# Mutations in a nanobody directed at a DUF3846 domain-containing protein

The surface covered by the nanobody, a single-domain antibody of 122 residues, ran along an exposed β-strand of the DUF3846 domain-containing protein and onto neighboring helices and loops. All structures and binding outcomes described here were computed, and none was measured experimentally.

Target sequence: MSTTCTALVIPARLGDALKTVALEATTNTLQQLVGGHLESVSRGDWHVYLNAEGHLMNLPANIRAAQLIREAGLDLSDAARGTAVFLGRTERGGEADVPEHLLRRAAEMFGSPLAA

Starting nanobody: QVQLQESGGGLVQAGGSLRLSCAVSGSISGLNSVDWYRQAPGKQRELVASLTNGGITKYADSVKGRFTITRDNAKNTVYLQMNSLKPEDTAVYYCHALRIDPYDPDTSYHYWGQGTQVTVSS

The predicted pose of the binder on its target:
Amino acid sequence: MSTTCTALVIPARLGDALKTVALEATTNTLQQLVGGHLESVSRGDWHVYLNAEGHLMNLPANIRAAQLIREAGLDLSDAARGTAVFLGRTERGGEADVPEHLLRRAAEMFGSPLAA
Amino acid sequence: QVQLQESGGGLVQAGGSLRLSCAVSGSISGLNSVDWYRQAPGKQRELVASLTNGGITKYADSVKGRFTITRDNAKNTVYLQMNSLKPEDTAVYYCHALRIDPYDPDTSYHYWGQGTQVTVSS
Repeated sequence: MSTTCTALVIPARLGDALKTVALEATTNTLQQLVGGHLESVSRGDWHVYLNAEGHLMNLPANIRAAQLIREAGLDLSDAARGTAVFLGRTERGGEADVPEHLLRRAAEMFGSPLAA
Repeated sequence: QVQLQESGGGLVQAGGSLRLSCAVSGSISGLNSVDWYRQAPGKQRELVASLTNGGITKYADSVKGRFTITRDNAKNTVYLQMNSLKPEDTAVYYCHALRIDPYDPDTSYHYWGQGTQVTVSS
């Protein structure tokens, strides 16, 4: 029925709160959130979308996103830059709600995300 | 660091044909596949066609026999030839590139173009 998913959005500015956002997880919607073309990294039951041109656009490093990614078991060679959007992954690679384990870890590390 | 630029979308009558192009640039060494996805309003993104580095193709059942994915290595361009188009093929078509981490095959990197609209009128 619905293609709406709950995403965890981590802005790059430390003063901006983490948010959970109900969205239709289309490529266009995700591009608007990250501010450009998409890249993503997938692992297990989750993936994170980032701006594919973050280095070229000199977007600020996203320290909180980088820490959550590392805590979830993935050490990116480049720093995450700009807004990061976390979603869950189905077994066939489709979009799903961000897993509870990521939400719990984010809340432990950075405080509970605000519902948006 | 992979840039993908689609072109070739548009409006076409049912039964018609279009060819989509995807120019691939940037850090393209080691890509496992370049693929086409599509997404219609209210639906999840679906794989349409895949072309591996080794030349193996894969197609969604709904497009087999009508769509053909090919590559021009000299131009670093991947094409989707779409024949016998139907209204249900209407969607935004996205070029996609996949890189699987050679040291951790459970980790994959995905790159997406901006999309090109294909509209098939009846």

Residues are numbered sequentially along each chain, without an antibody numbering scheme. Initially, the binder's third complementarity-determining loop (CDR3) and the following framework paired with the target strand, with backbone hydrogen bonds from binder Ser108, His110 and Trp112 to target Ser42, Ser40 and Leu38, respectively. Binder Asp104 formed a salt bridge with target Arg43, and framework Arg45 engaged target Thr27, Tyr49 and Glu95. Each mutant was made from, and compared with, the best design so far.

## Mutant 1: Thr107 to Trp

Trp replaced the binder's CDR3 residue Thr107, which had hydrogen-bonded to target Arg43 and touched Leu74. With this mutation, the predicted affinity for the target rose, and Trp107 was carried forward. The indole lay against target Val41, Arg43, Trp46, Ile69, Ala72, Gly73 and Leu74, probably covering a largely hydrophobic patch that threonine was too small to fill.

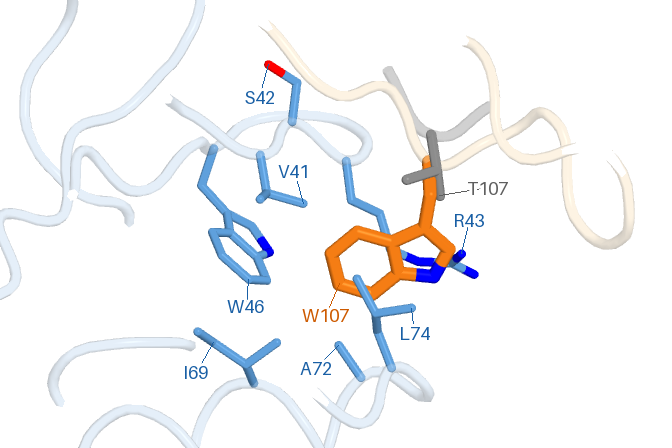
Thr107 to Trp beside target Val41, Arg43, Trp46, Ile69 and Leu74, with the old side chain gray, the new one orange and target residues blue. In every panel, a dashed line is a polar contact in that particular model; the discussion ignores those that don't recur across predictions.

## Mutant 2: Ile56 to Arg, Ser108 to Tyr

Binder Ile56, in CDR2, had no steady target contact, while Ser108 paired with the backbone of target Ser42. In the Arg56/Tyr108 variant, modelled recognition of the target was essentially intact, and neither mutation was kept. Arg56 found no partner, and Tyr108 retained the backbone bond, which requires no particular side chain.

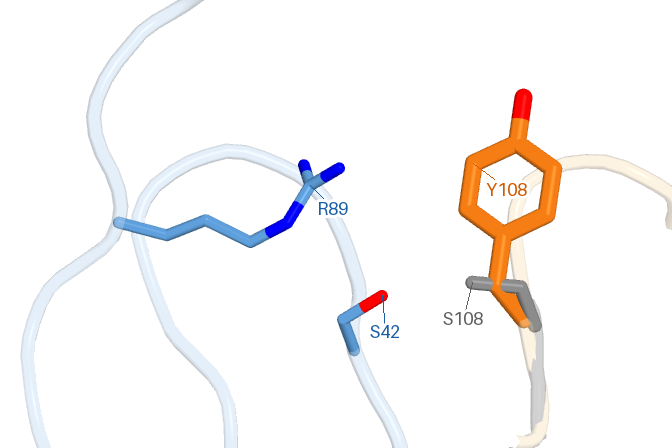
Ser108 to Tyr, with target Ser42 and Arg89.

## Mutant 3: Trp107 to Phe, Ser108 to Phe

Phe replaced both binder Trp107, on the hydrophobic patch, and Ser108, opposite target Ser42. Given these mutations, the binder was expected to bind far worse, and they were discarded. Phe108 kept the backbone bond, but Phe107 no longer reached target Val41, Trp46 or Ile69. Since an aromatic residue had been tolerated at 108, the smaller ring at 107 was the likelier cause.

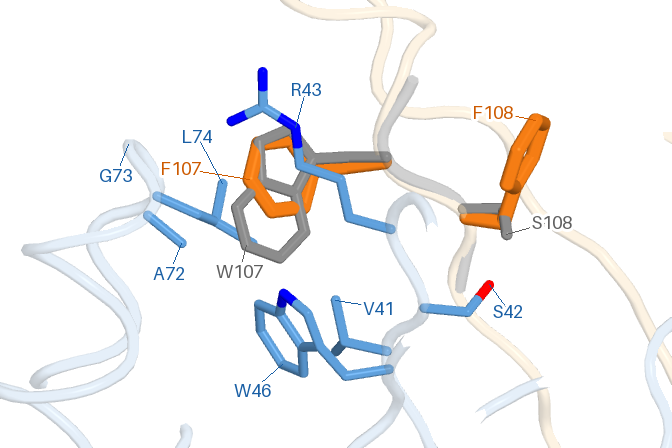
Trp107 to Phe and Ser108 to Phe, with target Val41, Ser42, Arg43, Trp46 and Leu74.

## Mutant 4: Trp107 to Tyr, Tyr111 to Glu

Binder Trp107 covered the patch, and Tyr111 rested against target Glu39. In terms of predicted binding, substituting Tyr and Glu was a large step backward from the best design so far. The rejected mutant could not be placed reliably on the target. Loss of the indole, repulsion between Glu111 and target Glu39, or both may have been responsible.

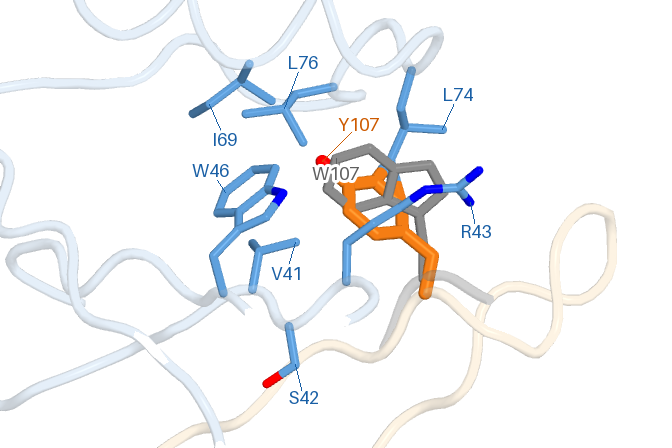
Trp107 to Tyr, with target Val41, Arg43, Trp46, Ile69 and Leu74.

## Mutant 5: Ile100 to Arg, Tyr111 to Leu

Within CDR3, Ile100 made no lasting target contact, whereas Tyr111 leaned on target Glu39. With Arg100 and Leu111, the computed affinity rose, and both were adopted. Arg100 stayed clear of the target, and Leu111 only grazed target Leu38, Glu39 and Ala52. Binder Trp112, however, gained contact with target Glu39 and a hydrogen bond to Ser40. A smaller neighbor may have let it settle closer, although neither mutation was tested alone.

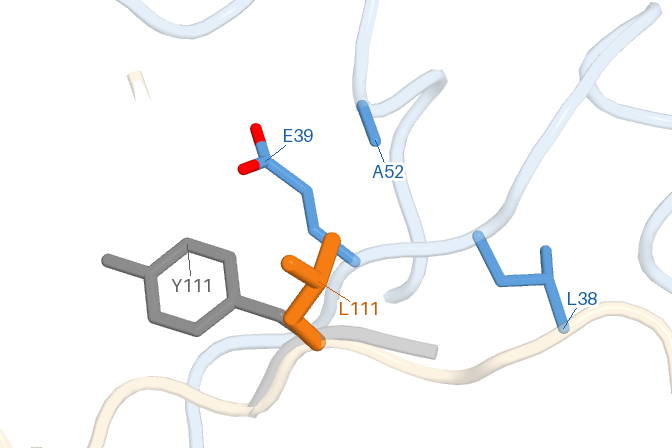
Tyr111 to Leu, with target Leu38, Glu39 and Ala52.

## Mutant 6: Ser108 to Tyr, His110 to Tyr, Leu111 to Phe

Three binder residues along the target strand became aromatic or changed ring: Ser108, paired with target Ser42; His110, bonded to Ser40 and Ser42; and Leu111, lightly touching Glu39 and its surroundings. Predicted recognition by this variant was far poorer, and it was dropped. No dependable binding mode emerged. Tyr108 had been tolerated earlier, so suspicion fell on the loss of histidine's hydrogen bonding or on crowding at 110 and 111.

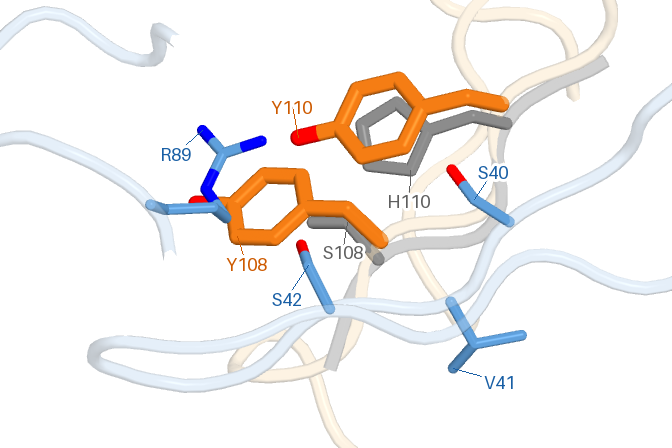
His110 to Tyr and Ser108 to Tyr, with target Ser40, Val41, Ser42 and Arg89.

## Mutant 7: Trp107 to Ile, Tyr109 to Phe, His110 to Gln

Binder Trp107 spanned the patch, Tyr109 touched target Val41 and Leu74, and His110 engaged Ser40 and Ser42. Given Ile, Phe and Gln at these positions, the binder was predicted to bind worse, and none was retained. Gln110 preserved the hydrogen bonds, and Phe109 exchanged target Leu74 for Leu76, but Ile107 reached only Arg43 and Leu74. The salt bridge that binder Asp106 had been making with target Arg43 also disappeared. Reduced coverage of the patch was a plausible main cause.

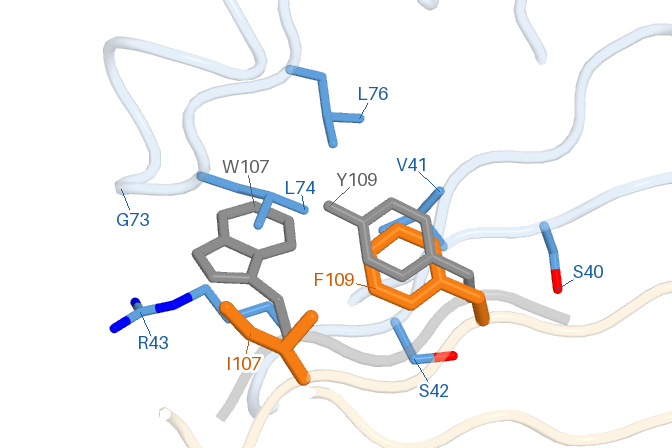
Trp107 to Ile and Tyr109 to Phe, with target Val41, Arg43, Leu74 and Leu76.

## Mutant 8: Ser108 to Tyr

Tyr alone replaced binder Ser108, the backbone partner of target Ser42. For modelled binding, this was neither a gain nor a loss, and serine stayed. The backbone bond persisted, while binder Asp104 lost its salt bridge to target Arg43 at no evident net cost.

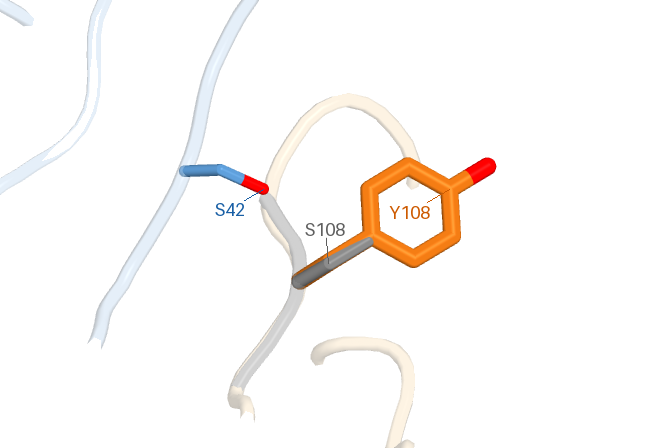
Ser108 to Tyr, with target Ser42.

## Mutant 9: Val34 to Ile, Asp106 to Ser, Ser108 to Tyr

Binder Val34, in CDR1, had no regular target contact, Asp106 formed a salt bridge with target Arg43, and Ser108 paired with Ser42. With Ile34, Ser106 and Tyr108, the predicted affinity rose, and all three were carried forward. Ile34 remained off the interface, Tyr108 kept the backbone bond, and Ser106 hydrogen-bonded to target Arg43, which also lost its bridge to binder Asp104. Because Tyr108 alone had been neutral, the gain probably involved the other mutations. Serine may have satisfied the arginine without the cost of desolvating a carboxylate.

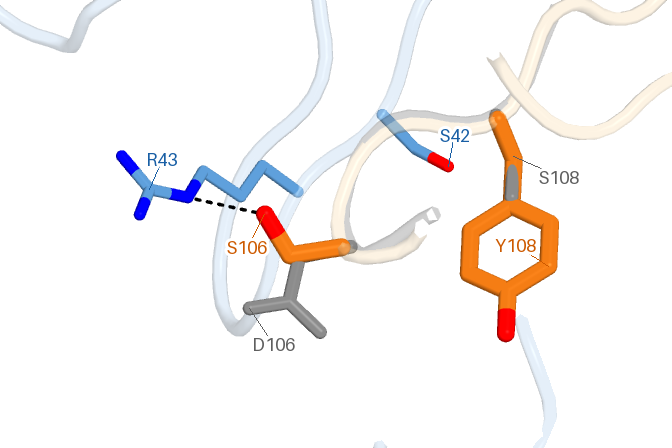
Ser108 to Tyr and Asp106 to Ser, with target Ser42 and Arg43.

## Mutant 10: Ile56 to Arg

Arg alone replaced Ile56, a CDR2 residue without a stable target contact. In this variant, computed recognition was about the same, and isoleucine was retained. Arg56 likewise engaged nothing, consistent with a position outside the interface.

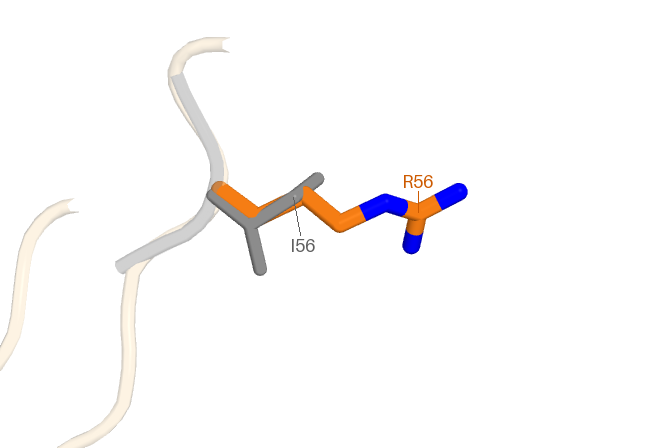
Ile56 to Arg, with no target residue close enough to be drawn.

## Mutant 11: Leu31 to Phe, Lys58 to Ser, Ser106 to Asp

Binder Leu31 (CDR1) and Lys58 (CDR2) had no consistent target contacts, while Ser106 hydrogen-bonded to target Arg43. Given Phe31, Ser58 and Asp106, the binder was expected to bind worse, and the set was rejected. Asp106 restored its salt bridge, binder His110 added contacts with target Val41 and Ser42, and the other two new residues remained unengaged. These contacts did not explain the decline.

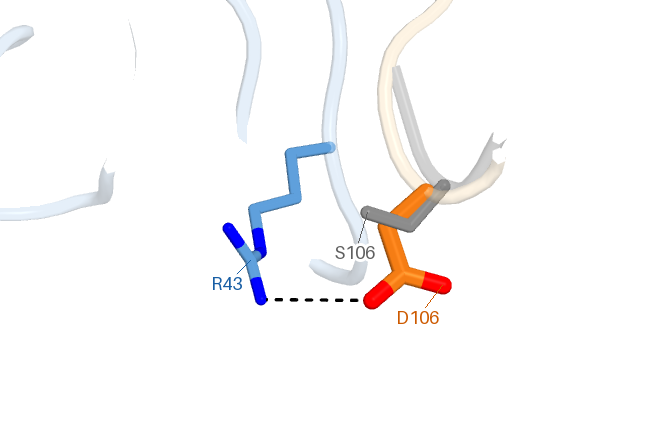
Ser106 to Asp, with target Arg43.

## Mutant 12: Leu98 to Glu, Asp101 to Glu, Ser106 to Asp

In CDR3, Leu98 made no steady target contact, Asp101 brushed target Leu74, and Ser106 bonded to Arg43. In predicted binding, the Glu98/Glu101/Asp106 combination was a step backward and was not kept. Asp106 again bridged to target Arg43, Glu101 pressed against Leu74, and Glu98 found no partner. Binder Trp107 lost target Gly73, and binder Gln44 lost Gly94. Both returns to Asp106 thus accompanied a decline, suggesting that it suited the site less than serine, though other mutations were present each time.

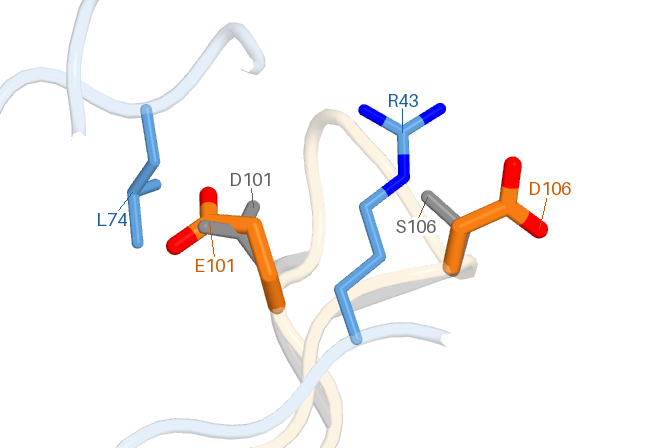
Ser106 to Asp and Asp101 to Glu, with target Arg43 and Leu74.

## Mutant 13: Tyr103 to Asp

Asp replaced Tyr103, a CDR3 residue with no persistent target contact. With this mutation, the modelled affinity stayed about where it was, and tyrosine remained. Asp103 made no contact either, which probably explained why so different a side chain mattered so little.

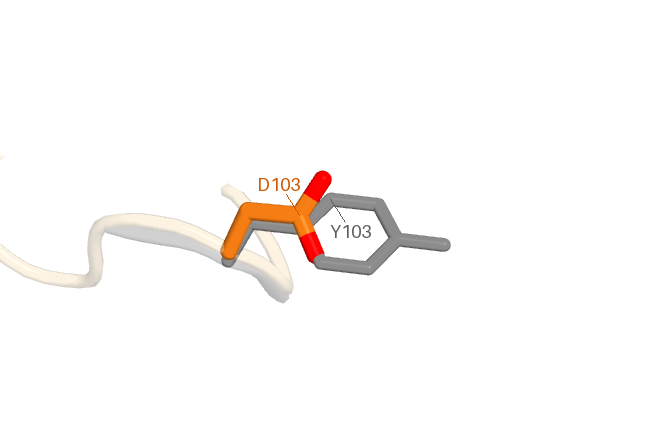
Tyr103 to Asp, with no target residue near enough to be drawn.

## Mutant 14: Tyr108 to Asp, Leu111 to Tyr

Binder Tyr108 paired with target Ser42, and Leu111 skimmed Leu38, Glu39 and Ala52. In the Asp108/Tyr111 variant, predicted recognition was poorer, and both mutations were discarded. Asp108 kept the backbone bond and Tyr111 made only glancing contacts, but binder Trp112 lost its contact with target Glu39 and its bond to Ser40. This mirrored mutant 5 and suggested that tyrosine at 111 hindered its neighbor, although Asp108 may have contributed.

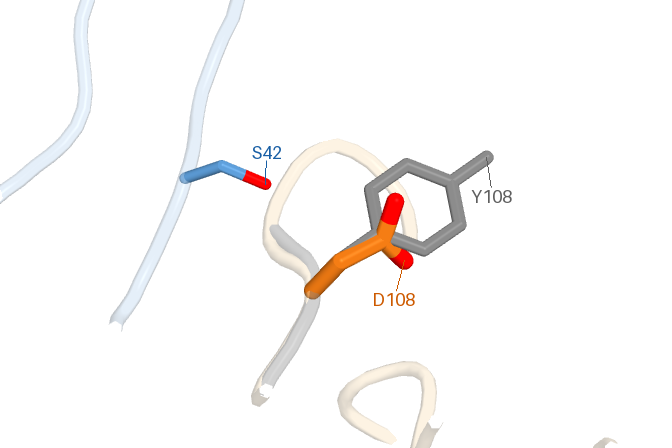
Tyr108 to Asp, with target Ser42.

## Mutant 15: Asp104 to Ser, Tyr108 to Leu, Tyr109 to Gln

Binder Asp104 no longer had a steady target contact, Tyr108 paired with target Ser42, and Tyr109 lay against Val41 and Leu74. Given Ser104, Leu108 and Gln109, the binder was predicted to bind far worse, and the mutant was abandoned. Its position on the target was uncertain. Placing a polar amide where an aromatic ring had met two hydrophobic residues was a likely cause, but was not tested separately.

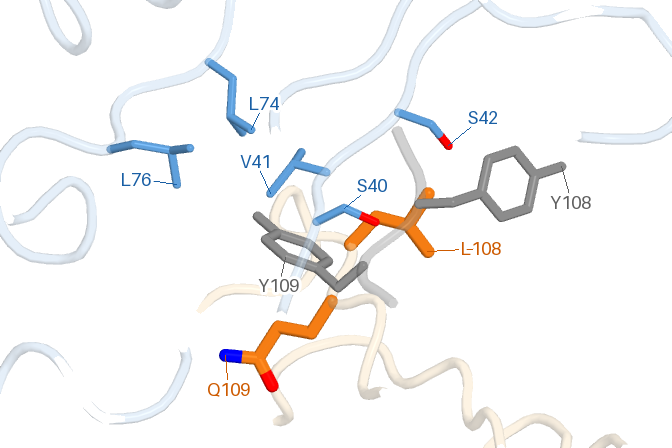
Tyr108 to Leu and Tyr109 to Gln, laid onto the earlier design's pose, with target Val41, Ser42, Leu74 and Leu76.

## Mutant 16: Asp104 to Glu, Ser106 to Met, Leu111 to Pro

Binder Asp104 was unengaged, Ser106 bonded to target Arg43, and Leu111 lightly touched the strand. For computed binding, introducing Glu104, Met106 and Pro111 was a setback, and none was adopted. Glu104 reached target Leu74, Met106 touched Arg43 without a hydrogen bond, and Trp107 traded contact with Gly73 for a bond to the Ala72 backbone. Pro111 still grazed the strand, but proline, being rigid and lacking a backbone NH, may have strained the pairing on either side.

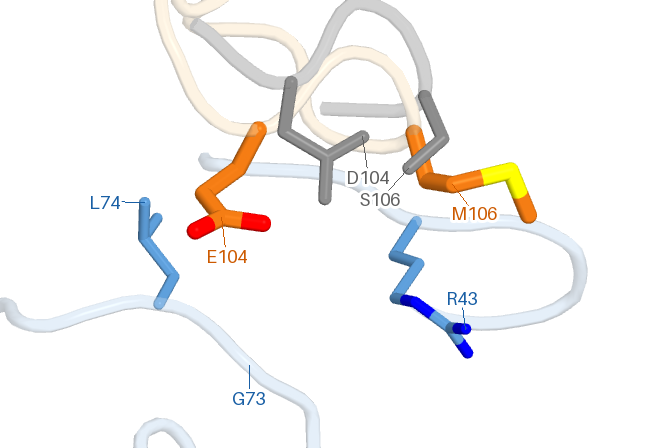
Ser106 to Met and Asp104 to Glu, with target Arg43, Gly73 and Leu74.

## Mutant 17: Asp104 to Glu, Ser106 to Ala

Glu again replaced the binder's unengaged Asp104, and Ala replaced Ser106, the hydrogen-bond partner of target Arg43. With this pair, the predicted affinity held roughly steady, and neither was kept. Glu104 and Trp107 behaved as in mutant 16, Ala106 touched target Arg43, and binder Tyr109 lost target Leu74. The serine hydroxyl therefore seemed dispensable here, and the previous decline more likely arose from Met106 or Pro111.

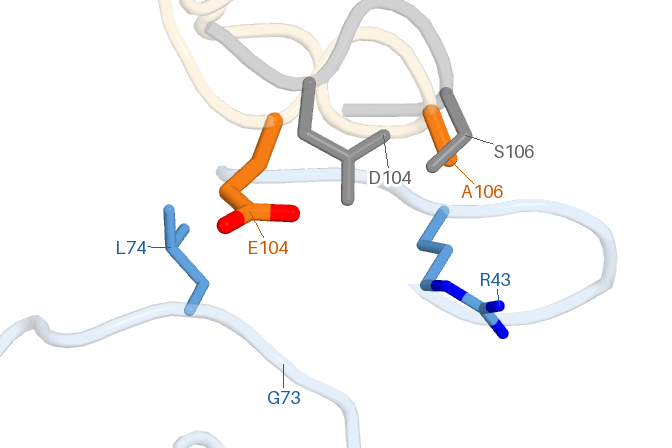
Ser106 to Ala and Asp104 to Glu, with target Arg43, Gly73 and Leu74.

## Mutant 18: His110 to Leu

Leu replaced binder His110, which paired with and rested against target Ser40 and hydrogen-bonded to Ser42. In this variant, modelled recognition was far poorer, and histidine was retained. No trustworthy complex was obtained. This single mutation showed that the side chain mattered to the prediction, presumably because leucine could not hydrogen-bond to the serine hydroxyls, as histidine and glutamine could.

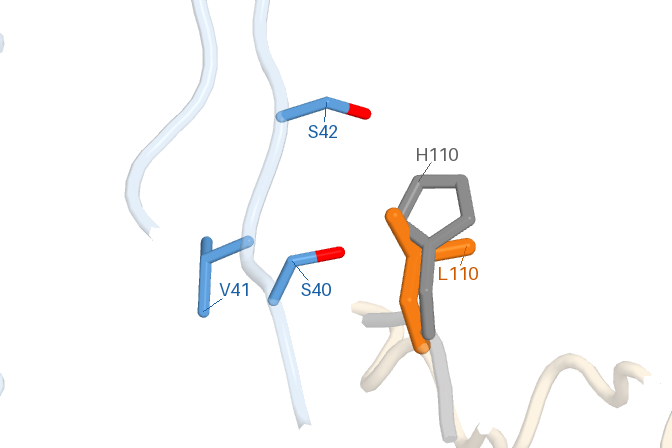
His110 to Leu, laid onto the earlier design's pose, with target Ser40, Val41 and Ser42.

## The resulting design

The best design overall was mutant 9, which carried Val34 to Ile, Ile100 to Arg, Asp106 to Ser, Thr107 to Trp, Ser108 to Tyr and Tyr111 to Leu. It was predicted to bind far better than the starting nanobody, with a confidently modelled interface.

Final nanobody: QVQLQESGGGLVQAGGSLRLSCAVSGSISGLNSIDWYRQAPGKQRELVASLTNGGITKYADSVKGRFTITRDNAKNTVYLQMNSLKPEDTAVYYCHALRRDPYDPSWYYHLWGQGTQVTVSS

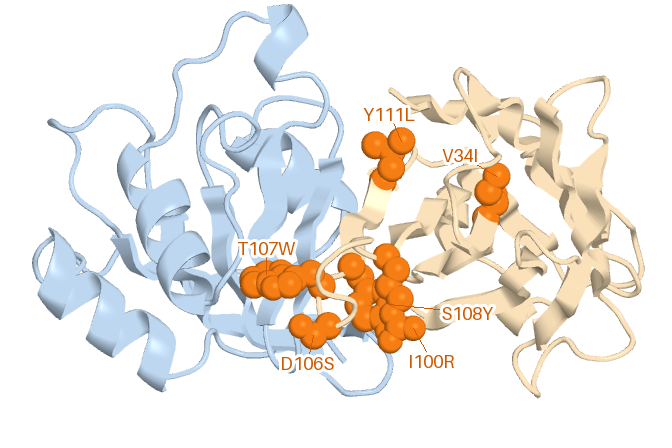
The final complex, with the target pale blue, the binder pale orange and side chains differing from the start as orange spheres.

## What the target wants from a binder

The predictions favored backbone pairing of binder positions 108, 110 and 112 with the target strand from Leu38 to Ser42, supported by specific side chains. Position 107 called for tryptophan, the only residue tried that was seen to span the patch of target Val41, Trp46, Ile69 and Leu74. Position 110 called for histidine, a hydrogen-bonding partner for the target serines. With less certainty, the predictions favored an aromatic residue at 109, leucine at 111 beside Trp112, and a small, uncharged residue at 106 facing target Arg43. Position 108 accepted serine or tyrosine, and changes at 56 and 103 made little difference. Framework Gln39, Gln44, Arg45, Tyr94 and Gln114 of the binder also contacted the target but were never varied.

The predictions argued most clearly against leucine at 110 and against shrinking Trp107. Glutamine at 109, tyrosine at 110, and aromatic, acidic or proline residues at 111 were also disfavored, though only on the evidence of combined mutations. An added salt bridge to target Arg43 was no guarantee of better predicted binding.